# Substitutions in an antibody Fv directed at VC_2546

A loop tyrosine is a distinctive landmark of the site considered here on the putative gamma-glutamylcyclotransferase VC_2546. It shares that surface with a stretch of helix and loop in which hydrophobic side chains are interspersed with acidic ones.

Target sequence: MQHLVFVYGTLRHGESNHTYLQHSQLLGQFETKPEYALYDLGAYPGLVEGHQSVHGEVYLVDEHTLAQLDILEDVPVEYRRDTIETPFGTAWIYIYQETHRLHSLIDSGDWCQRV

Starting Fv sequence: VH: QVQLVQSGAEVKKPGSSVKVSCKASGGTISYSAISWVRQAPGQGLEWMGWIVLYSGVTNYAQKFQGRVIITADESSNTAYMELNSLKSEDTAVYYCAKIGGERDEDSDGRRTRPIDIWGQGTMVTVSS VL: DIVLTQTPLSLPVSLGDQASISCRSSQSLLDSDGNTHLHWYLQKPGQSPKLLIYKVSNRASGVPDRFSGSGSGTDFTLKISRVEAEDLGVYFCSQVTIQLIITFGAGTKLELK

Predicted complex (target, then binder):
Amino acid sequence: MQHLVFVYGTLRHGESNHTYLQHSQLLGQFETKPEYALYDLGAYPGLVEGHQSVHGEVYLVDEHTLAQLDILEDVPVEYRRDTIETPFGTAWIYIYQETHRLHSLIDSGDWCQRV
Amino acid sequence: QVQLVQSGAEVKKPGSSVKVSCKASGGTISYSAISWVRQAPGQGLEWMGWIVLYSGVTNYAQKFQGRVIITADESSNTAYMELNSLKSEDTAVYYCAKIGGERDEDSDGRRTRPIDIWGQGTMVTVSS
Amino acid sequence: DIVLTQTPLSLPVSLGDQASISCRSSQSLLDSDGNTHLHWYLQKPGQSPKLLIYKVSNRASGVPDRFSGSGSGTDFTLKISRVEAEDLGVYFCSQVTIQLIITFGAGTKLELK
């Protein structure tokens, strides 16, 4: 069974955890509707509801890859999976849940433009 | 805190099968990888495979591919390991164990991926 | 396919001795995220293994500071500055890949002379 996943942080191409997706097909880049807020946690981002458009990438992943992503994201404690509509179809998105750790907004809405 | 409690010891004949259960209490393990690891008497630890409970997704060690079946019942917070075509060499303590860990607050703040919680072990004796 | 080679396999000690255990990997354990997922476990007689050191050098909760881990790449070391009776048992190194494939070293039995 295959899934779509929207990634906005360290799983993106060229980022520290992209290796989890090295065998997954990139379908394309996508900028969300202004319904989120992207925060900098230092080594990785957290995303919650808000008023930003967030930049990311949509990948086609198998069930083994999705399970590994859930473990990486410490679902359901640190992140939860939710859904987002993309031009490629309905995709999973990881929503941050430890909101007490959210302090530094990434104004650009783009992890790759966080400075 | 999550605890893993395994089913009791078993004595089996060669050629038979065994199914060991691993029930979690004190929290859900639905999204965790639950590993099975065995230890023959006086020997080291051998990883057998893991399962994610909610999805039933498994990954098996090459050595056990084709003989081990790892399953789960998410509703009962329980994982199972079935080992088929038992031989005397399969006499061992079988552990279930949770992959996960403490958050690495001194580094990137991510959770580590060691095995952090082990069940008490289940002795399986294979003898004629 | 990662093999972990522990030396020695048996380490006889007297209480109060310093002990040193080596773990050597068949390939680098440095991950693309800059982390090294090399862990150490202690199994006391009759007990399940317990996490001792994670990610090379970090002590698990409740582990005394006489335990220290070091190393990089393929070569890793666990040291005990002063062995106490509760430290006796079998020590295992372990690695975890990003696919969550786990391997263990063969173990080092720390035992009284």

Binder residues carry the prefix H: (heavy chain) or L: (light chain), and unprefixed residues belong to the target. Numbering is sequential along each chain and follows no antibody scheme. All structures and binding effects were computed, and would need to be confirmed by experiment.

In the starting model, CDR-H3 formed salt bridges from H:Arg103 to Glu78 and Glu98, from H:Arg110 to Glu73, and from H:Arg111 to Asp74. H:Arg110 also lay against Leu72 and the loop tyrosine, Tyr44. CDR-H1 covered Val75 and Pro76, CDR-H2 met the helix carrying Glu63 and Asp70, and the light chain reached Ser16, Thr19, Tyr20, Gln68 and Ile71. Each candidate was built on the running best and compared with it.

## Candidate 1: H:P114Y

With H:P114Y in CDR-H3, computed binding went up sharply, and this candidate became the running best. Neither the proline nor the tyrosine kept a stable contact with the target, but the Fv shifted its pose. H:Arg103 left Glu78 and Glu98, settled against Tyr44 and Leu72, and formed a salt bridge with Glu73, while H:Val57 lost Ala67. Proline restricts the backbone, so replacing it may have allowed a more favorable loop conformation.

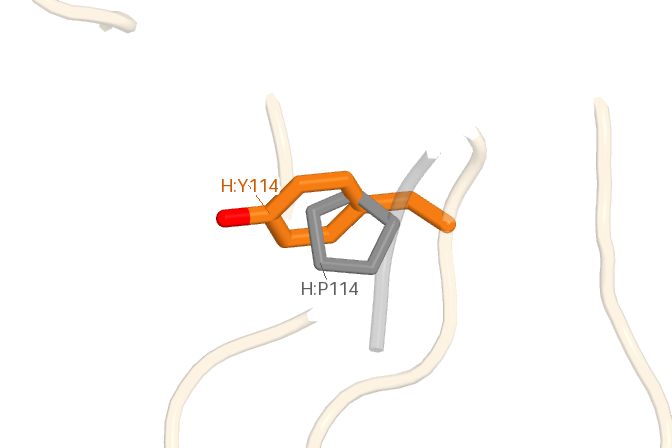
H:P114Y, with the old side chain in gray and the new one in orange; target residues, blue in close-ups, are too distant to appear here. Only one of the repeated predictions is pictured each time, with dashes for its possible hydrogen bonds; the discussion ignores those that don't recur across predictions.

## Candidate 2: H:S55D

The CDR-H2 substitution H:S55D was strongly disfavored by the calculation and was discarded. The serine had only grazed Glu63, and the aspartate variant could not be placed on the target with confidence. Repulsion between two nearby carboxylates is a plausible cause, although there was no reliable structure to check it against.

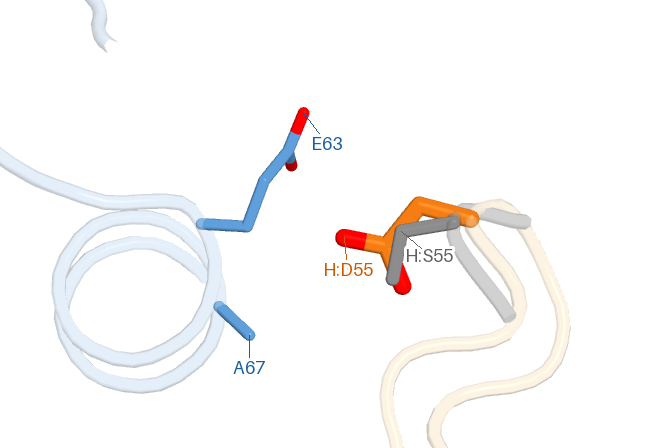
H:S55D laid onto the earlier design's pose, with Glu63 and Ala67.

## Candidate 3: H:Y31F

H:Y31F, in CDR-H1, came out far behind in the prediction, so the tyrosine stayed. Tyrosine had rested against Asp70, Val75 and Pro76, whereas phenylalanine kept only the last two. The rings differ by a single hydroxyl, which suggests that a wholly nonpolar ring was a poor match for a hydrophobic patch with a charged border.

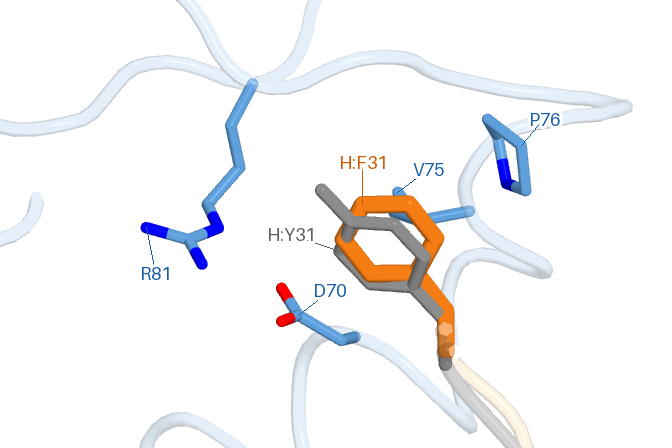
H:Y31F with Asp70, Val75, Pro76 and Arg81.

## Candidate 4: H:D108S

The predicted effect of H:D108S in CDR-H3 was positive, and the serine was carried forward. Both residues made a backbone hydrogen bond to Ser16. Elsewhere, H:Glu105 lost a hydrogen bond to Tyr44 and H:Arg111 lost a salt bridge with Glu78, so the contacts did not account for the gain. Removing a negative charge may have helped against this acidic site.

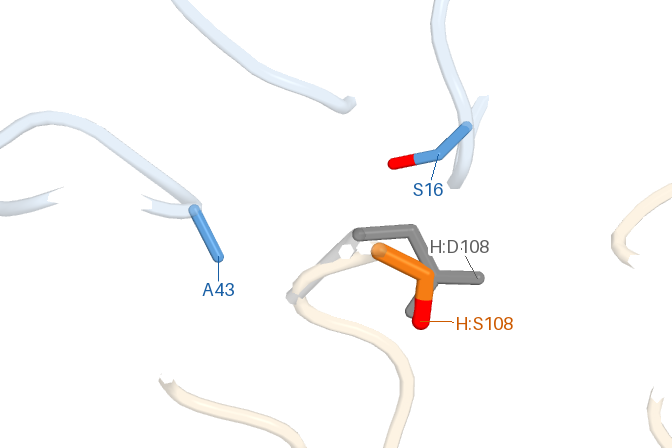
H:D108S beside Ser16 and Ala43.

## Candidate 5: H:D106T and H:R113F

Together, the CDR-H3 substitutions H:D106T and H:R113F gave a candidate expected to be a much stronger binder, and both entered the running best. H:Thr106, like the aspartate before it, only brushed Ala43. H:Arg113 had been in marginal contact with Tyr20, whereas H:Phe113 packed against Ile71. Covering this helical isoleucine with an aromatic ring would bury nonpolar surface, and the threonine removed another negative charge. Neither substitution was tested alone, so the gain belonged to the pair.

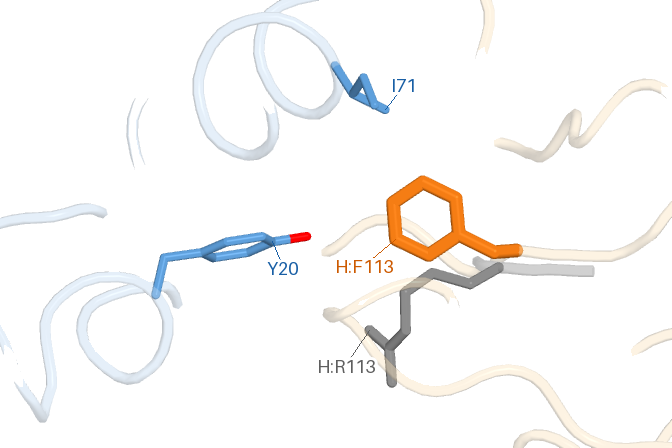
H:R113F with Tyr20 and Ile71.

## Candidate 6: H:F113M

Computed binding went down with H:F113M, and phenylalanine was retained. Methionine still lay against Ile71, and new hydrogen bonds joined the backbones of H:Glu105 and Ala43 and linked H:Arg110 to Asn17. Since the candidate fell behind despite these additions, a rigid, flat ring may cover Ile71 better than a flexible thioether chain.

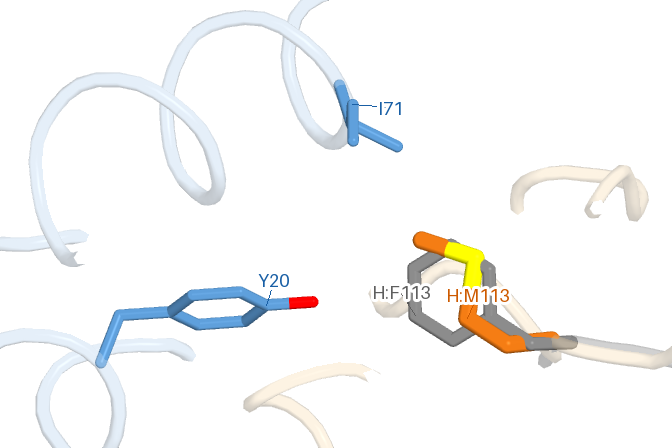
H:F113M beside Tyr20 and Ile71.

## Candidate 7: H:E105V and H:R111P

The CDR-H3 pair H:E105V and H:R111P had a large negative predicted effect and was not kept. H:Val105 preserved the packing with Tyr44 and gained a backbone hydrogen bond with Ala43, but lacked the glutamate's salt bridge to Arg101. H:Pro111 remained against Leu72 without the arginine's hydrogen bonds to the backbone of Ile71 and Leu72.

Meanwhile, H:Arg103 traded its packing against Leu72 for a hydrogen bond to that residue's backbone and a salt bridge with Glu78, and L:Leu100 settled onto Ile71. The lost polar contacts or the rigidity of proline could each have contributed, and the two substitutions could not be separated.

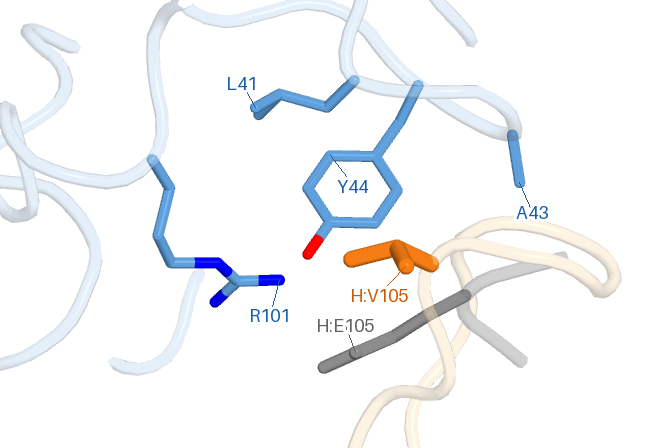
H:E105V with Leu41, Ala43, Tyr44 and Arg101.

## Candidate 8: L:I98H

L:I98H in CDR-L3 left computed binding essentially unchanged, and the running best stood. The isoleucine's packing against Thr19 and Tyr20 gave way to a hydrogen bond from histidine to Tyr20, while H:Arg111 lost its bond to the Ile71 backbone. The new polar contact may have roughly offset these losses.

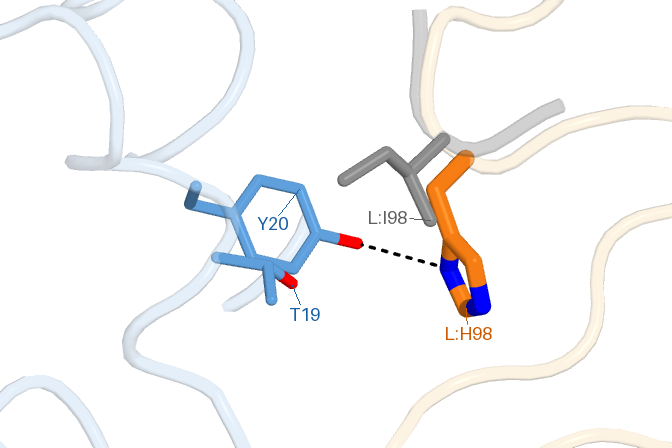
L:I98H beside Thr19 and Tyr20.

## Candidate 9: H:R103F

The candidate carrying H:R103F in CDR-H3 was expected to be a much weaker binder and was set aside. Phenylalanine kept the contacts with Tyr44 and Leu72, but the salt bridge to Glu73 was replaced by a nonpolar ring lying against Glu73 and Glu78. H:Glu105 also stopped packing against Tyr44, and H:Arg111 lost its bond to the Leu72 backbone. Arginine probably suited this spot because its aliphatic stem could pack while its charged tip paired with a carboxylate.

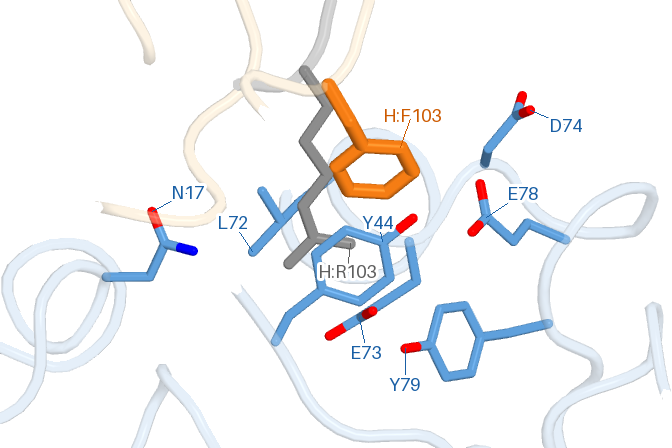
H:R103F among target residues including Tyr44, Leu72, Glu73 and Glu78.

## Candidate 10: L:I98Y

L:I98Y came out about level in the prediction and was not adopted. Tyrosine kept the packing against Thr19 and Tyr20 and added a hydrogen bond to Gln22, while H:Arg111 gained a salt bridge with Glu78. These additions brought no evident advantage, perhaps because polar groups must give up water to pair. Taken with the histidine result, this suggested a tolerant position.

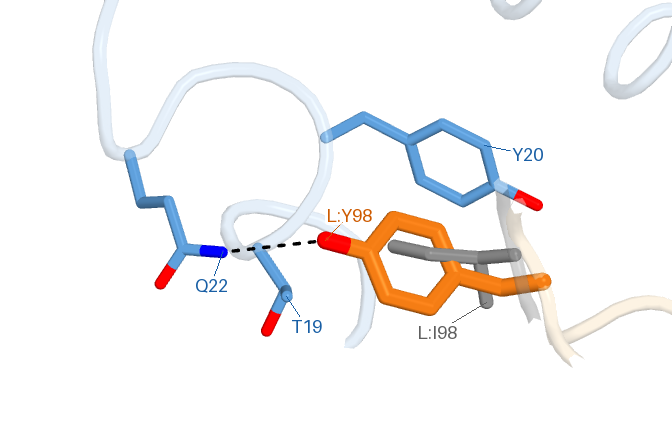
L:I98Y with Thr19, Tyr20 and Gln22.

## Candidate 11: H:R110G

H:R110G in CDR-H3 was disfavored by the calculation, so the arginine remained. It had lain against Ser16 and hydrogen-bonded to that residue's backbone, whereas glycine only skimmed Asn17 and Leu72. H:Arg103 and H:Arg111 each gained a salt bridge with Glu78, but H:Arg103 no longer packed against Leu72. The lost contacts, possibly along with greater loop flexibility, appeared to outweigh the new ion pairs.

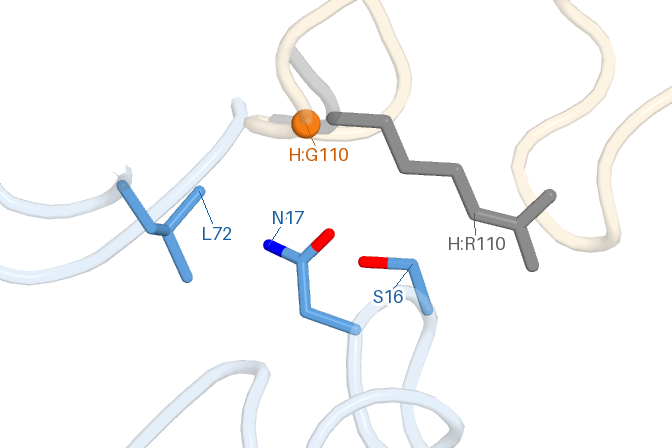
H:R110G with Ser16, Asn17 and Leu72.

## Candidate 12: H:Y31H

The predicted effect of H:Y31H was roughly neutral, and the running best kept its tyrosine. Histidine preserved the packing against Val75 and Pro76 and added a hydrogen bond to the Val75 backbone, while H:Val52 came into contact with Ile71. Tyrosine and histidine both offer a ring with a polar group, which may explain why they fared differently from phenylalanine, although that was tested in an earlier background.

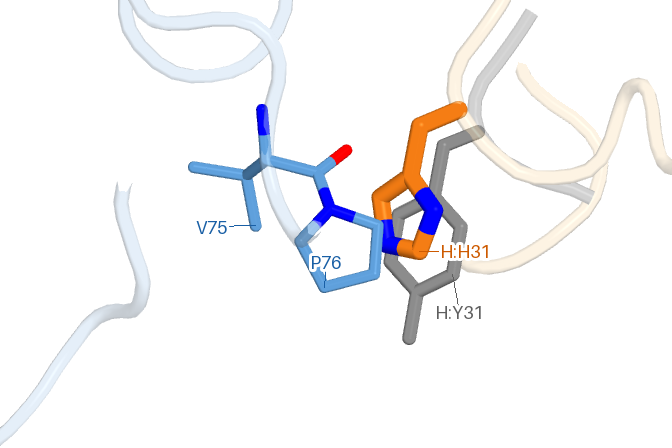
H:Y31H beside Val75 and Pro76.

## Candidate 13: H:Y54F and H:S108L

Combining H:Y54F in CDR-H2 with H:S108L in CDR-H3 lowered computed binding, and neither was carried forward. Without the hydroxyl, H:Phe54 lost the hydrogen bond to Asp70 and made only a glancing contact with Arg81. H:Leu108 kept the backbone bond to Ser16 and added packing against it. The missing bond to Asp70 is a plausible cause, but a cost from the bulkier leucine could not be excluded.

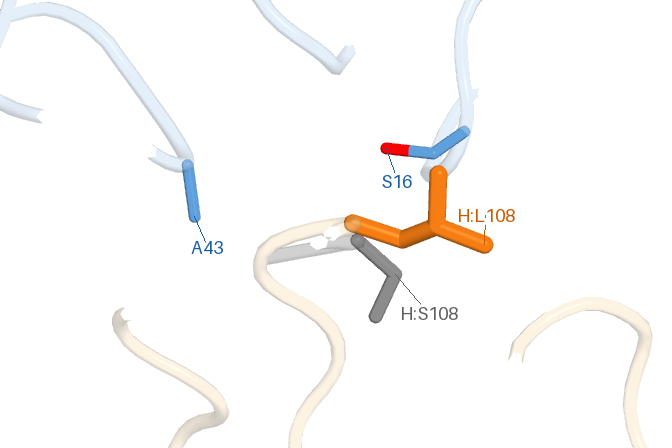
H:S108L with Ser16 and Ala43.

## Candidate 14: L:L100F

The CDR-L3 substitution L:L100F was neither favored nor disfavored to any clear degree, and the leucine stayed. Phenylalanine packed against Ile71, which leucine had scarcely reached. However, H:Val57 lost Ala67 and L:Ile98 lost Thr19, so the larger ring may simply have redistributed the packing.

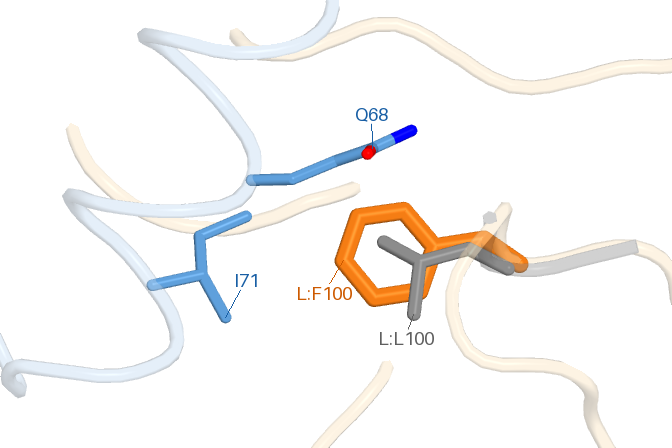
L:L100F beside Gln68 and Ile71.

## The final design

The best design overall was candidate 5, which carried H:D106T, H:D108S, H:R113F and H:P114Y. It came out far ahead of the starting Fv in the prediction, and its interface was modelled with confidence.

Final Fv sequence: VH: QVQLVQSGAEVKKPGSSVKVSCKASGGTISYSAISWVRQAPGQGLEWMGWIVLYSGVTNYAQKFQGRVIITADESSNTAYMELNSLKSEDTAVYYCAKIGGERDETSSGRRTFYIDIWGQGTMVTVSS VL: DIVLTQTPLSLPVSLGDQASISCRSSQSLLDSDGNTHLHWYLQKPGQSPKLLIYKVSNRASGVPDRFSGSGSGTDFTLKISRVEAEDLGVYFCSQVTIQLIITFGAGTKLELK

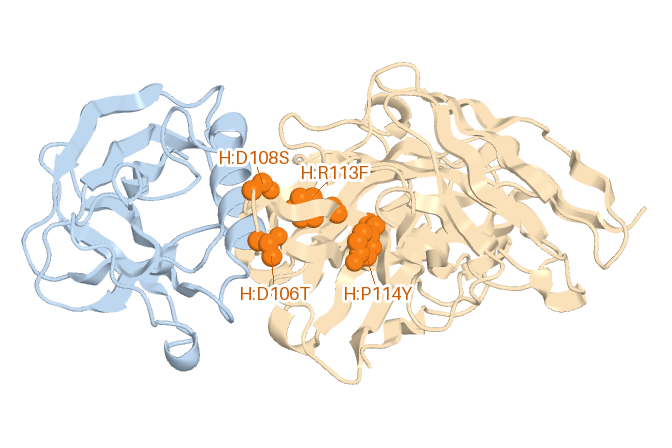
The final complex, with the target in pale blue, the Fv in pale orange and the side chains that differ from the start as orange spheres.

## What the predictions favor at this site

The predictions favored an interface carried mainly by CDR-H3. H:Arg103 combined packing against Tyr44 and Leu72 with a charge for Glu73, H:Arg110 held Ser16, and H:Phe113 was preferred to methionine over Ile71. Tyrosine was strongly preferred to proline at H:114 without any stable target contact, and serine to aspartate at H:108. Paired substitutions gave less direct support for H:Thr106 and for the polar links from H:Glu105 to Arg101, H:Arg111 to the helix backbone, and H:Tyr54 to Asp70. A ring with a polar group suited H:31, while L:98 and L:100 tolerated the alternatives tried.

The calculations argued against placing an acid at H:55 near Glu63, a nonpolar ring at H:31 or H:103, or glycine at H:110. Overall, they favored hydrophobic cover for Ile71 together with polar or oppositely charged partners for the site's charged side chains and backbone groups.